The starting design is an antibody Fv that sits across several strands of its target, an energy transducer TonB family protein from Steroidobacter. The heavy chain (HC) covers the strands, and the light chain (LC) reaches a neighbouring loop and helix. All structures and changes in binding described here are computed predictions, not measurements.

Target: MLHEVTPDVPEKISQKIQGHVHVTVRVLVDPTGDVTGVLMENPGPSKYFARLADNAAREWQFIPEDSERARVWLVTFVFTRDGVSTRAIEQ

Starting design: VH: QVQLQQSGPGLVKPSQTLSLTCAISGDSITNSTYTWNWIRQSPSRGLEWLGRIYYSNFWFNDYALSVKSRITINPDTSKNQFSLQLNSVTPEDTAVYYCARGNFYLAPAFDIWGQGTLVTVSS VL: DIQMTQSPSSLSASVGDRVTITCRASQTIKKGLAWYQQKPGKAPKLLIYAASKLQSGVPSRFSGSGSGTDFTLTISSLQPEDFATYYCQQYYNDYTFGQGTKVEIK

Predicted structure:
Amino acid sequence: MLHEVTPDVPEKISQKIQGHVHVTVRVLVDPTGDVTGVLMENPGPSKYFARLADNAAREWQFIPEDSERARVWLVTFVFTRDGVSTRAIEQ
Amino acid sequence: QVQLQQSGPGLVKPSQTLSLTCAISGDSITNSTYTWNWIRQSPSRGLEWLGRIYYSNFWFNDYALSVKSRITINPDTSKNQFSLQLNSVTPEDTAVYYCARGNFYLAPAFDIWGQGTLVTVSS
Amino acid sequence: DIQMTQSPSSLSASVGDRVTITCRASQTIKKGLAWYQQKPGKAPKLLIYAASKLQSGVPSRFSGSGSGTDFTLTISSLQPEDFATYYCQQYYNDYTFGQGTKVEIK
Repeated sequence: MLHEVTPDVPEKISQKIQGHVHVTVRVLVDPTGDVTGVLMENPGPSKYFARLADNAAREWQFIPEDSERARVWLVTFVFTRDGVSTRAIEQ
Repeated sequence: QVQLQQSGPGLVKPSQTLSLTCAISGDSITNSTYTWNWIRQSPSRGLEWLGRIYYSNFWFNDYALSVKSRITINPDTSKNQFSLQLNSVTPEDTAVYYCARGNFYLAPAFDIWGQGTLVTVSS
Repeated sequence: DIQMTQSPSSLSASVGDRVTITCRASQTIKKGLAWYQQKPGKAPKLLIYAASKLQSGVPSRFSGSGSGTDFTLTISSLQPEDFATYYCQQYYNDYTFGQGTKVEIK
């Protein structure tokens, strides 16, 4: 059961977005599915959206997994005028 | 085998800039697994994280709010080193300064530390 | 700013004793906690990360437990080389350290 957290972007700000703003963060996930570490991977063109992505990623919940291996994901946030979409790729 | 070696002056006058350097051996400053941190320790404040720099296709800096207006951390990739500059120091900045490696896979705890440099801010 | 409070601030113990040190966070840090050992004149040394995981090269008499706000470092049988000051540190959001717990020989 994955719980994806998307940032809240005020409509006044989202309406000004032209095209697609991509922010990628690297997250470390523990066996319980909690995010325990976040580093910036691609900050995009805006410190504002980069901070929103970082804050949201810390609140993500991944499916619990018994693996002893480190669980690392790249989470990409795509900010558009119409909303925020996400994708996650396990490393 | 990874070691952090600190250098820099131990005495700085008030209002001047504190400058320290940390040299990395046994690993690359551009290895995206690691963050490169400055931490200080004083009797009045205890251990205090000041900031970090790290590389992942881009250079990233993060600074503690308490020093954000006065701190700069820079890499020097040709020498495999990173620096600390703290402007406008006062006696309250007297501390032992450490550089430390943060390891992302340790979430990211500081797994390797420099030897420490006592910096005294005094007239 | 997440505050970290250690208990006790100091303790006296004998070789062979079981020692327990606690650390409390002012808000949840999940398992984003490390424990360090520091001897006089030396840099801190990482013992435990992610609240309970033993760092490579650290003796198995050291263990950590807890999540959320309450955390414990345990030394199951104190050795002469374990007399030191111990610090907890959260890395869930920002980085803050506890004030330390000094373990002295009785």

Numbering is sequential along each chain, and residues without an HC or LC label belong to the target. In CDR-H3, HC Phe104 lies against Arg26, Val27, Leu28, Leu39 and Val72, while HC Tyr105 rests on Ala70 and Val72. CDR-H2 follows the stretch from Leu39 to Pro43. LC Lys30 touches Asp34, and the backbone of LC Tyr92 hydrogen-bonds to Arg58.

The first mutant changes HC Phe60 to Leu and LC Gly32 to Phe, and it ranks better than the starting design. The leucine keeps the contacts with Met40 and Pro43 but gives up Glu41. Where the glycine had no lasting contact, the new ring covers Val35, Thr36, Gly37 and Arg58. Filling that space plausibly explains the gain, although neither mutation is tested alone. Both carry forward.

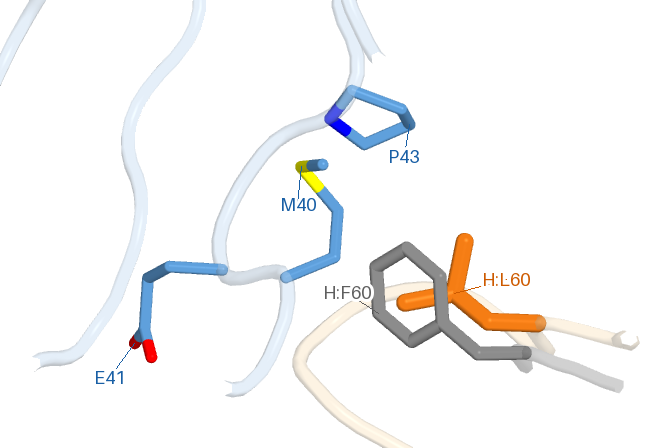
HC Phe60 to Leu beside Met40, Glu41 and Pro43, with the old side chain gray, the new one orange and target residues blue. The close-ups each come from a single predicted structure, whose polar contacts are dashed; the discussion ignores those that don't recur across predictions.

With HC Tyr54 to Leu and HC Phe104 to Gln, the design ranks far worse than the best design so far. The mutant cannot be placed reliably on the target, so its contacts are unknown. The tyrosine lay against Leu39 and hydrogen-bonded to the Met40 backbone, and the phenylalanine covered a largely hydrophobic patch that polar glutamine probably suits poorly. Both mutations are dropped.

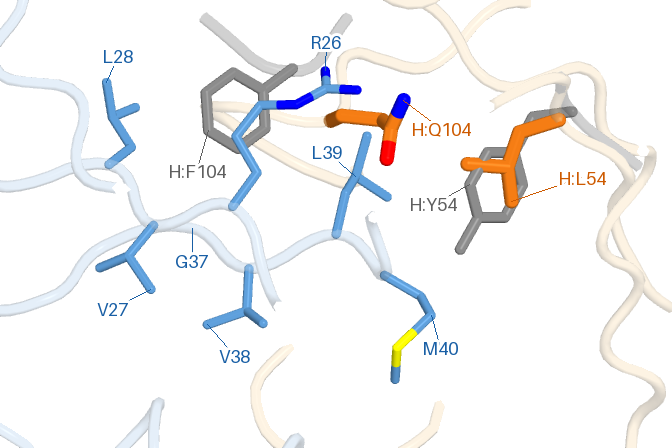
HC Tyr54 to Leu and HC Phe104 to Gln, overlaid on the earlier pose near Arg26, Leu28, Leu39 and Met40.

Changing HC Pro108 to Phe while returning LC Phe32 to Gly ranks far worse, and the pair is discarded. HC Phe108 reaches Gly37, Val38 and Leu39, where proline had no stable contact. The glycine, however, leaves the patch around Thr36 uncovered, and LC Lys31 loses a salt bridge to Asp34. The cost could come from the ring removed, the ring added, or both.

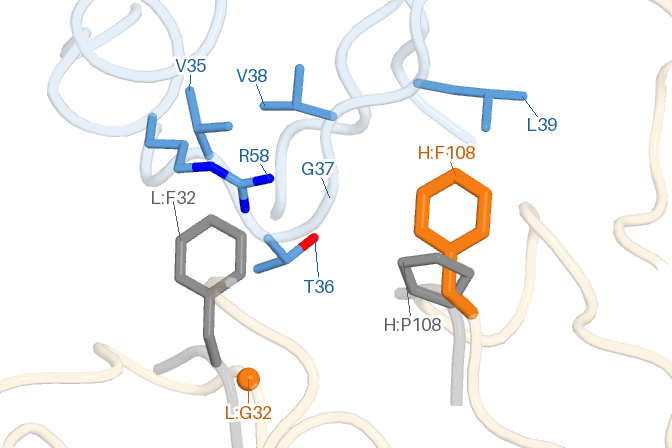
HC Pro108 to Phe and LC Phe32 to Gly, with Val35 through Leu39 and Arg58.

A mutant combining HC Tyr54 to Met with LC Phe32 to Tyr ranks far worse and is set aside. No dependable binding arrangement emerges, so new contacts offer no explanation. Methionine lacks the hydroxyl that bonded to the Met40 backbone, and the hydroxyl added at LC 32 may not fit where the ring meets the target.

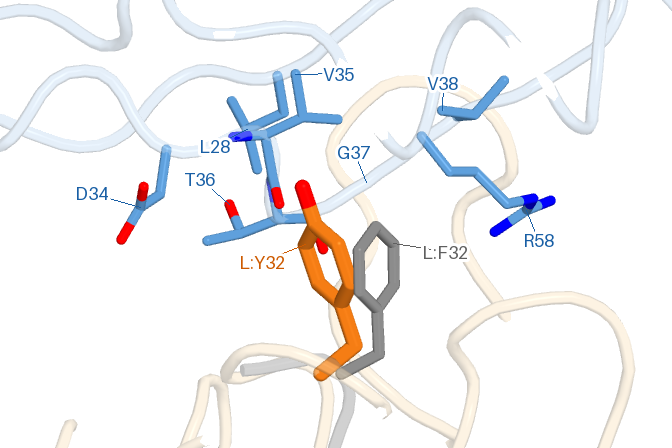
LC Phe32 to Tyr, overlaid on the earlier pose near Asp34 through Val38 and Arg58.

HC Ser32 to Asn leaves the ranking about the same and is not kept. This CDR-H1 position hydrogen-bonds to Arg26 through its backbone both before and after, which probably makes the side chain a minor matter.

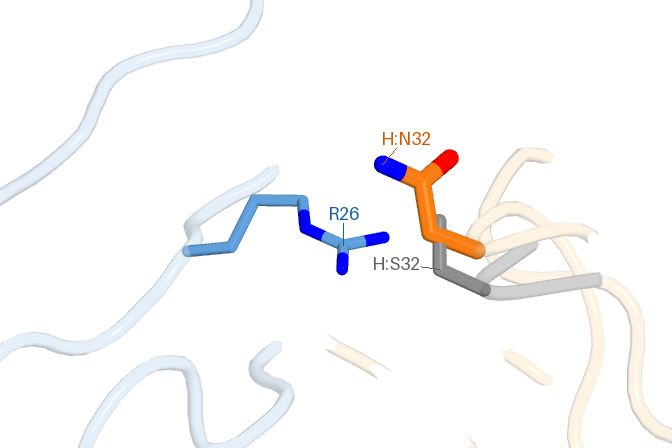
HC Ser32 to Asn next to Arg26.

HC Tyr105 to Leu ranks about level with the best design so far. The ring rested on Ala70 and Val72, whereas leucine only grazes them and Leu28. That ring contact therefore seems to add little to predicted binding. The tyrosine stays.

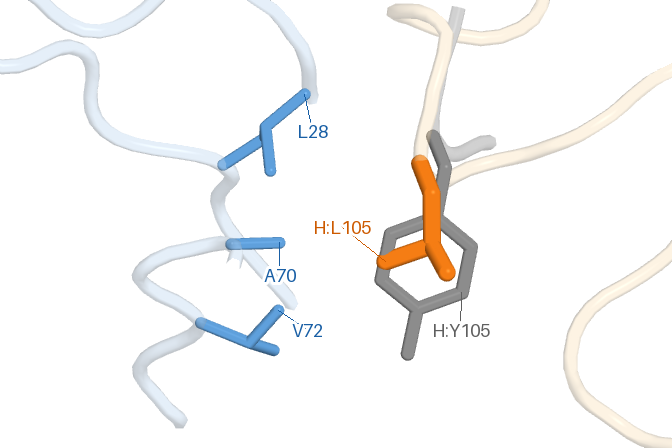
HC Tyr105 to Leu with Leu28, Ala70 and Val72.

Together, HC Ser56 to Thr and LC Tyr91 to Asp rank better, giving a new best design so far. The serine hydrogen-bonded to Arg26 and Glu41; threonine, with its extra methyl group, sits against Glu41 and bonds to its backbone. LC Asp91 keeps the backbone hydrogen bond that the tyrosine made to Arg58. Its negative charge may complement that arginine, though no salt bridge appears.

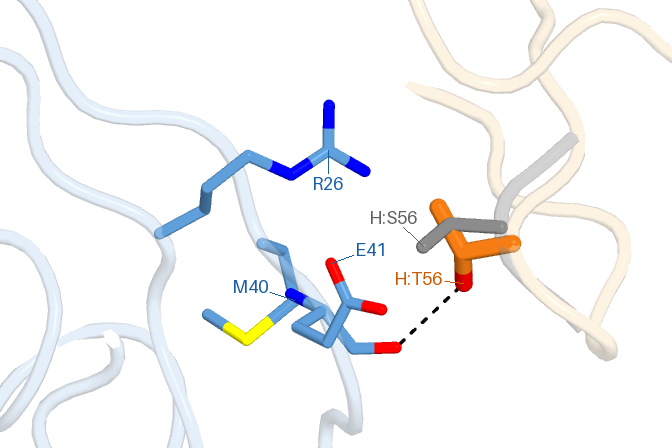
HC Ser56 to Thr among Arg26, Met40 and Glu41.

On this updated design, HC Tyr105 to Leu makes no appreciable difference to the ranking and is not adopted. Firm contact with Ala70 and Val72 again gives way to a light touch, supporting the idea that the position tolerates a smaller hydrophobic residue.

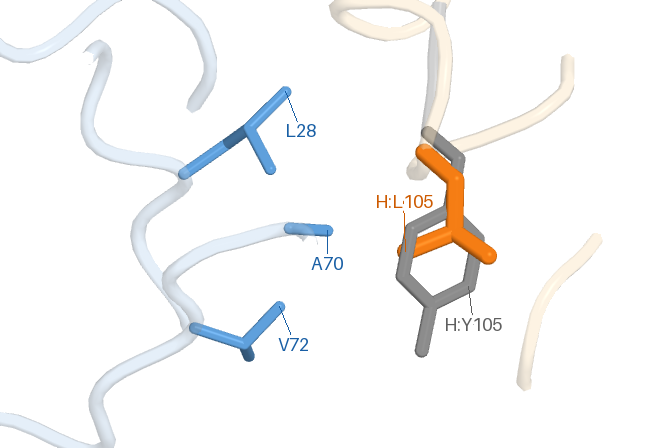
HC Tyr105 to Leu, shown against Leu28, Ala70 and Val72.

The mutant with LC Lys53 to Ser and LC Tyr92 to Lys ranks about the same. The serine gives up only a glancing contact with Pro31. LC Lys92 still lies against Arg58 and replaces a hydrogen bond to Glu59 with a salt bridge, but its backbone bond to Arg58 is gone. These changes may cancel, and exposed salt bridges often add little because water competes for the charges. Neither mutation is retained.

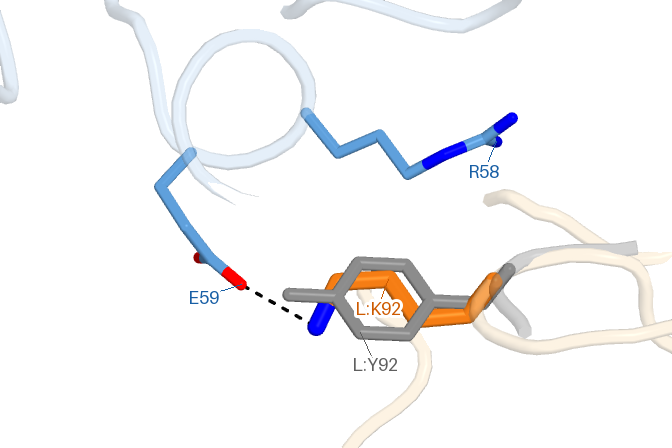
LC Tyr92 to Lys beside Arg58 and Glu59.

HC Ala107 to Ile ranks worse, so the alanine remains. Its methyl group fits against Thr36, whereas isoleucine meets Gly37 instead. LC Ala50 also loses Thr36, and LC Lys31 no longer rests against Asp34. The branched side chain seems too bulky here and may push the neighbouring LC loops off the target.

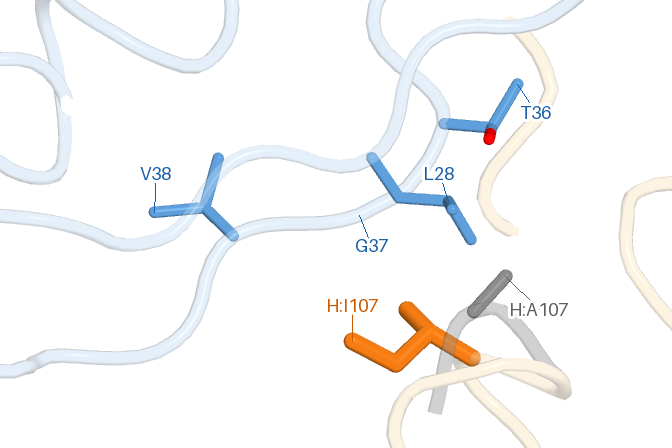
HC Ala107 to Ile with Leu28, Thr36, Gly37 and Val38.

Mutating HC Pro108 to Leu gives a design that ranks better and becomes the best design so far. Proline only brushed Gly37 and Val38, while leucine settles against Leu39. The gain probably comes from burying more of that hydrophobic side chain, though releasing proline's backbone constraint could also contribute.

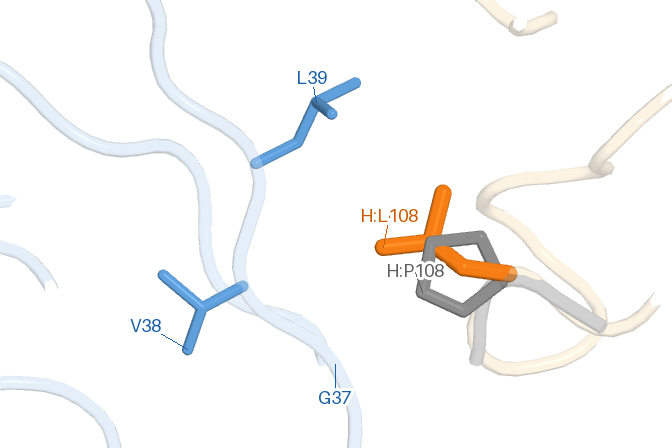
HC Pro108 to Leu near Gly37, Val38 and Leu39.

Pairing HC Phe104 to Tyr with HC Leu108 to Phe ranks far worse, and neither carries forward. The tyrosine keeps Arg26 and Val72 but loses Val27, Leu28 and Leu39, and HC Tyr105 comes away from Val72. HC Phe108 touches Gly37 and Val38 as well as Leu39. The two enlarged side chains may crowd CDR-H3 out of its close fit.

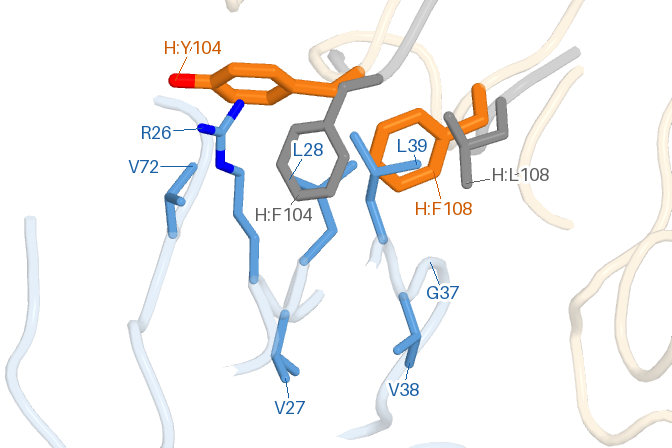
HC Phe104 to Tyr and HC Leu108 to Phe, with Arg26 through Leu28, Gly37 through Leu39 and Val72.

Reverting HC Thr56 to Ser leaves the ranking essentially unchanged, and the threonine stays. Serine no longer nestles against Glu41 but still hydrogen-bonds to it. The methyl group thus appears dispensable, which suggests that LC Asp91 supplied most of the gain when it arrived with HC Thr56.

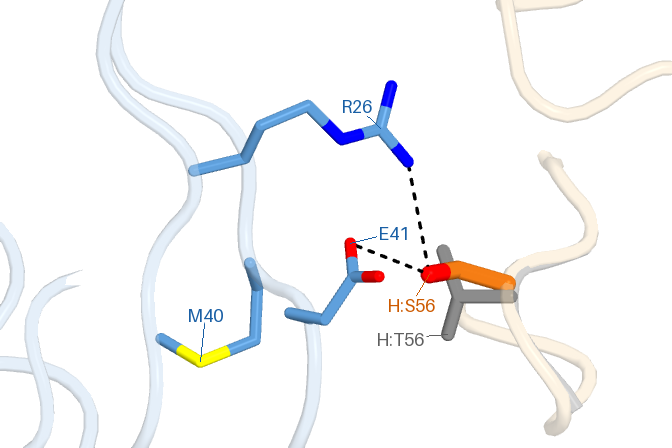
HC Thr56 to Ser among Arg26, Met40 and Glu41.

When HC Phe104 to Tyr is combined with LC Phe32 to Trp, the mutant ranks far worse and is dropped. The contacts do not explain this well: both rings keep most or all of the old packing and add hydrogen bonds to the target backbone, the tyrosine at Arg26 through Leu28 and the tryptophan at Val35. LC Lys31 and LC Ala50 do lose Thr36. Burying polar groups and accommodating larger rings may cost more than the new bonds return.

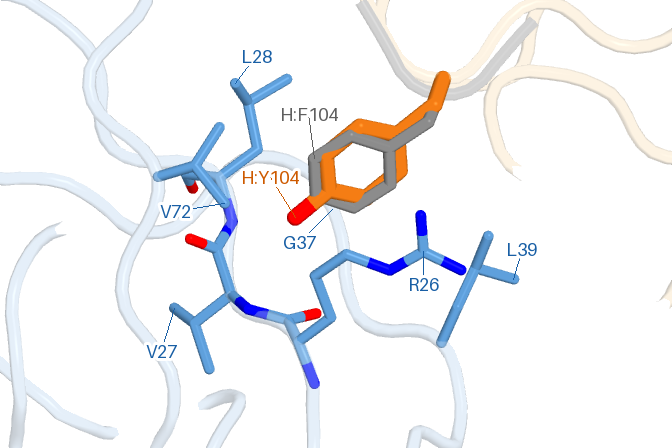
HC Phe104 to Tyr with Arg26, Val27, Leu28, Leu39 and Val72.

HC Thr33 to Ser with HC Tyr105 to Phe ranks on a par with the best design so far and is not kept. Either residue at HC 33 only skims Arg26. Phenylalanine covers Ala70 and Val72 as tyrosine did, so the hydroxyl seems unnecessary.

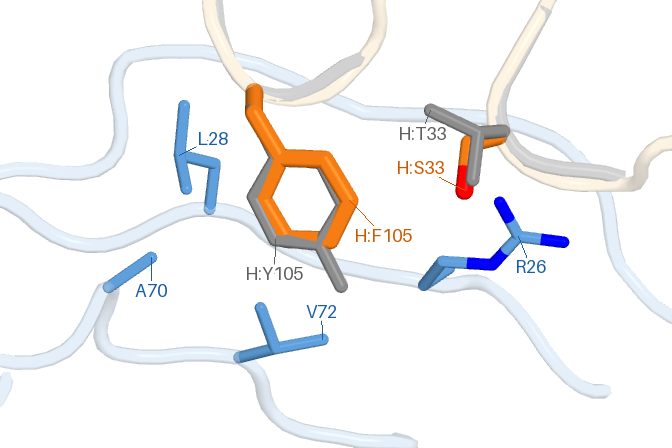
HC Thr33 to Ser and HC Tyr105 to Phe, with Arg26, Leu28, Ala70 and Val72.

The best design overall carries HC Ser56 to Thr, HC Phe60 to Leu, HC Pro108 to Leu, LC Gly32 to Phe and LC Tyr91 to Asp. It ranks far better than the starting design, and its interface is predicted with confidence.

Final design: VH: QVQLQQSGPGLVKPSQTLSLTCAISGDSITNSTYTWNWIRQSPSRGLEWLGRIYYTNFWLNDYALSVKSRITINPDTSKNQFSLQLNSVTPEDTAVYYCARGNFYLALAFDIWGQGTLVTVSS VL: DIQMTQSPSSLSASVGDRVTITCRASQTIKKFLAWYQQKPGKAPKLLIYAASKLQSGVPSRFSGSGSGTDFTLTISSLQPEDFATYYCQQDYNDYTFGQGTKVEIK

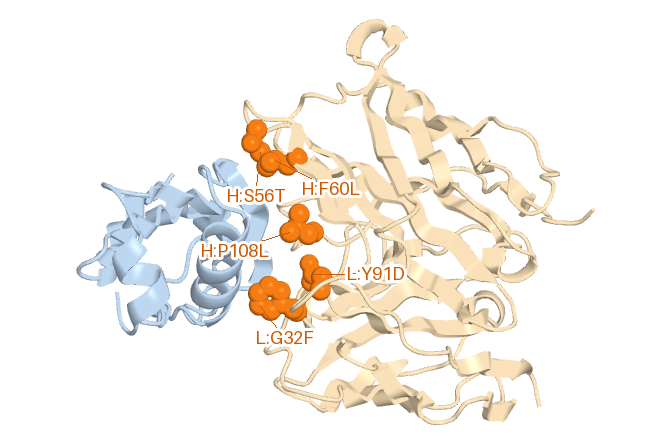
The final complex, with the target pale blue, the binder pale orange and side chains that differ from the start as orange spheres.

The predictions favor a binder that covers the target's exposed strands with closely fitting hydrophobic side chains. These are HC Phe104 over Val27, Leu28, Leu39 and Val72, HC Tyr54 and HC Leu108 against Leu39, and LC Phe32 over Val35 through Gly37, with the small HC Ala107 at Thr36. Among them, only HC 107 and HC 108 have support from single mutations; the rest is inferred from pairs.

Around that core, the predictions favor Asp at LC 91, probably for its charge near Arg58. They accept Ser or Thr at HC 56 to bond with Glu41, Leu at HC 60, and Tyr, Phe or Leu at HC 105. They argue against bulk at HC 107 and, from paired mutations only, against Phe at HC 108, losing the ring at HC 54, or replacing Phe at HC 104 or LC 32, even with a larger ring that offers extra hydrogen bonds.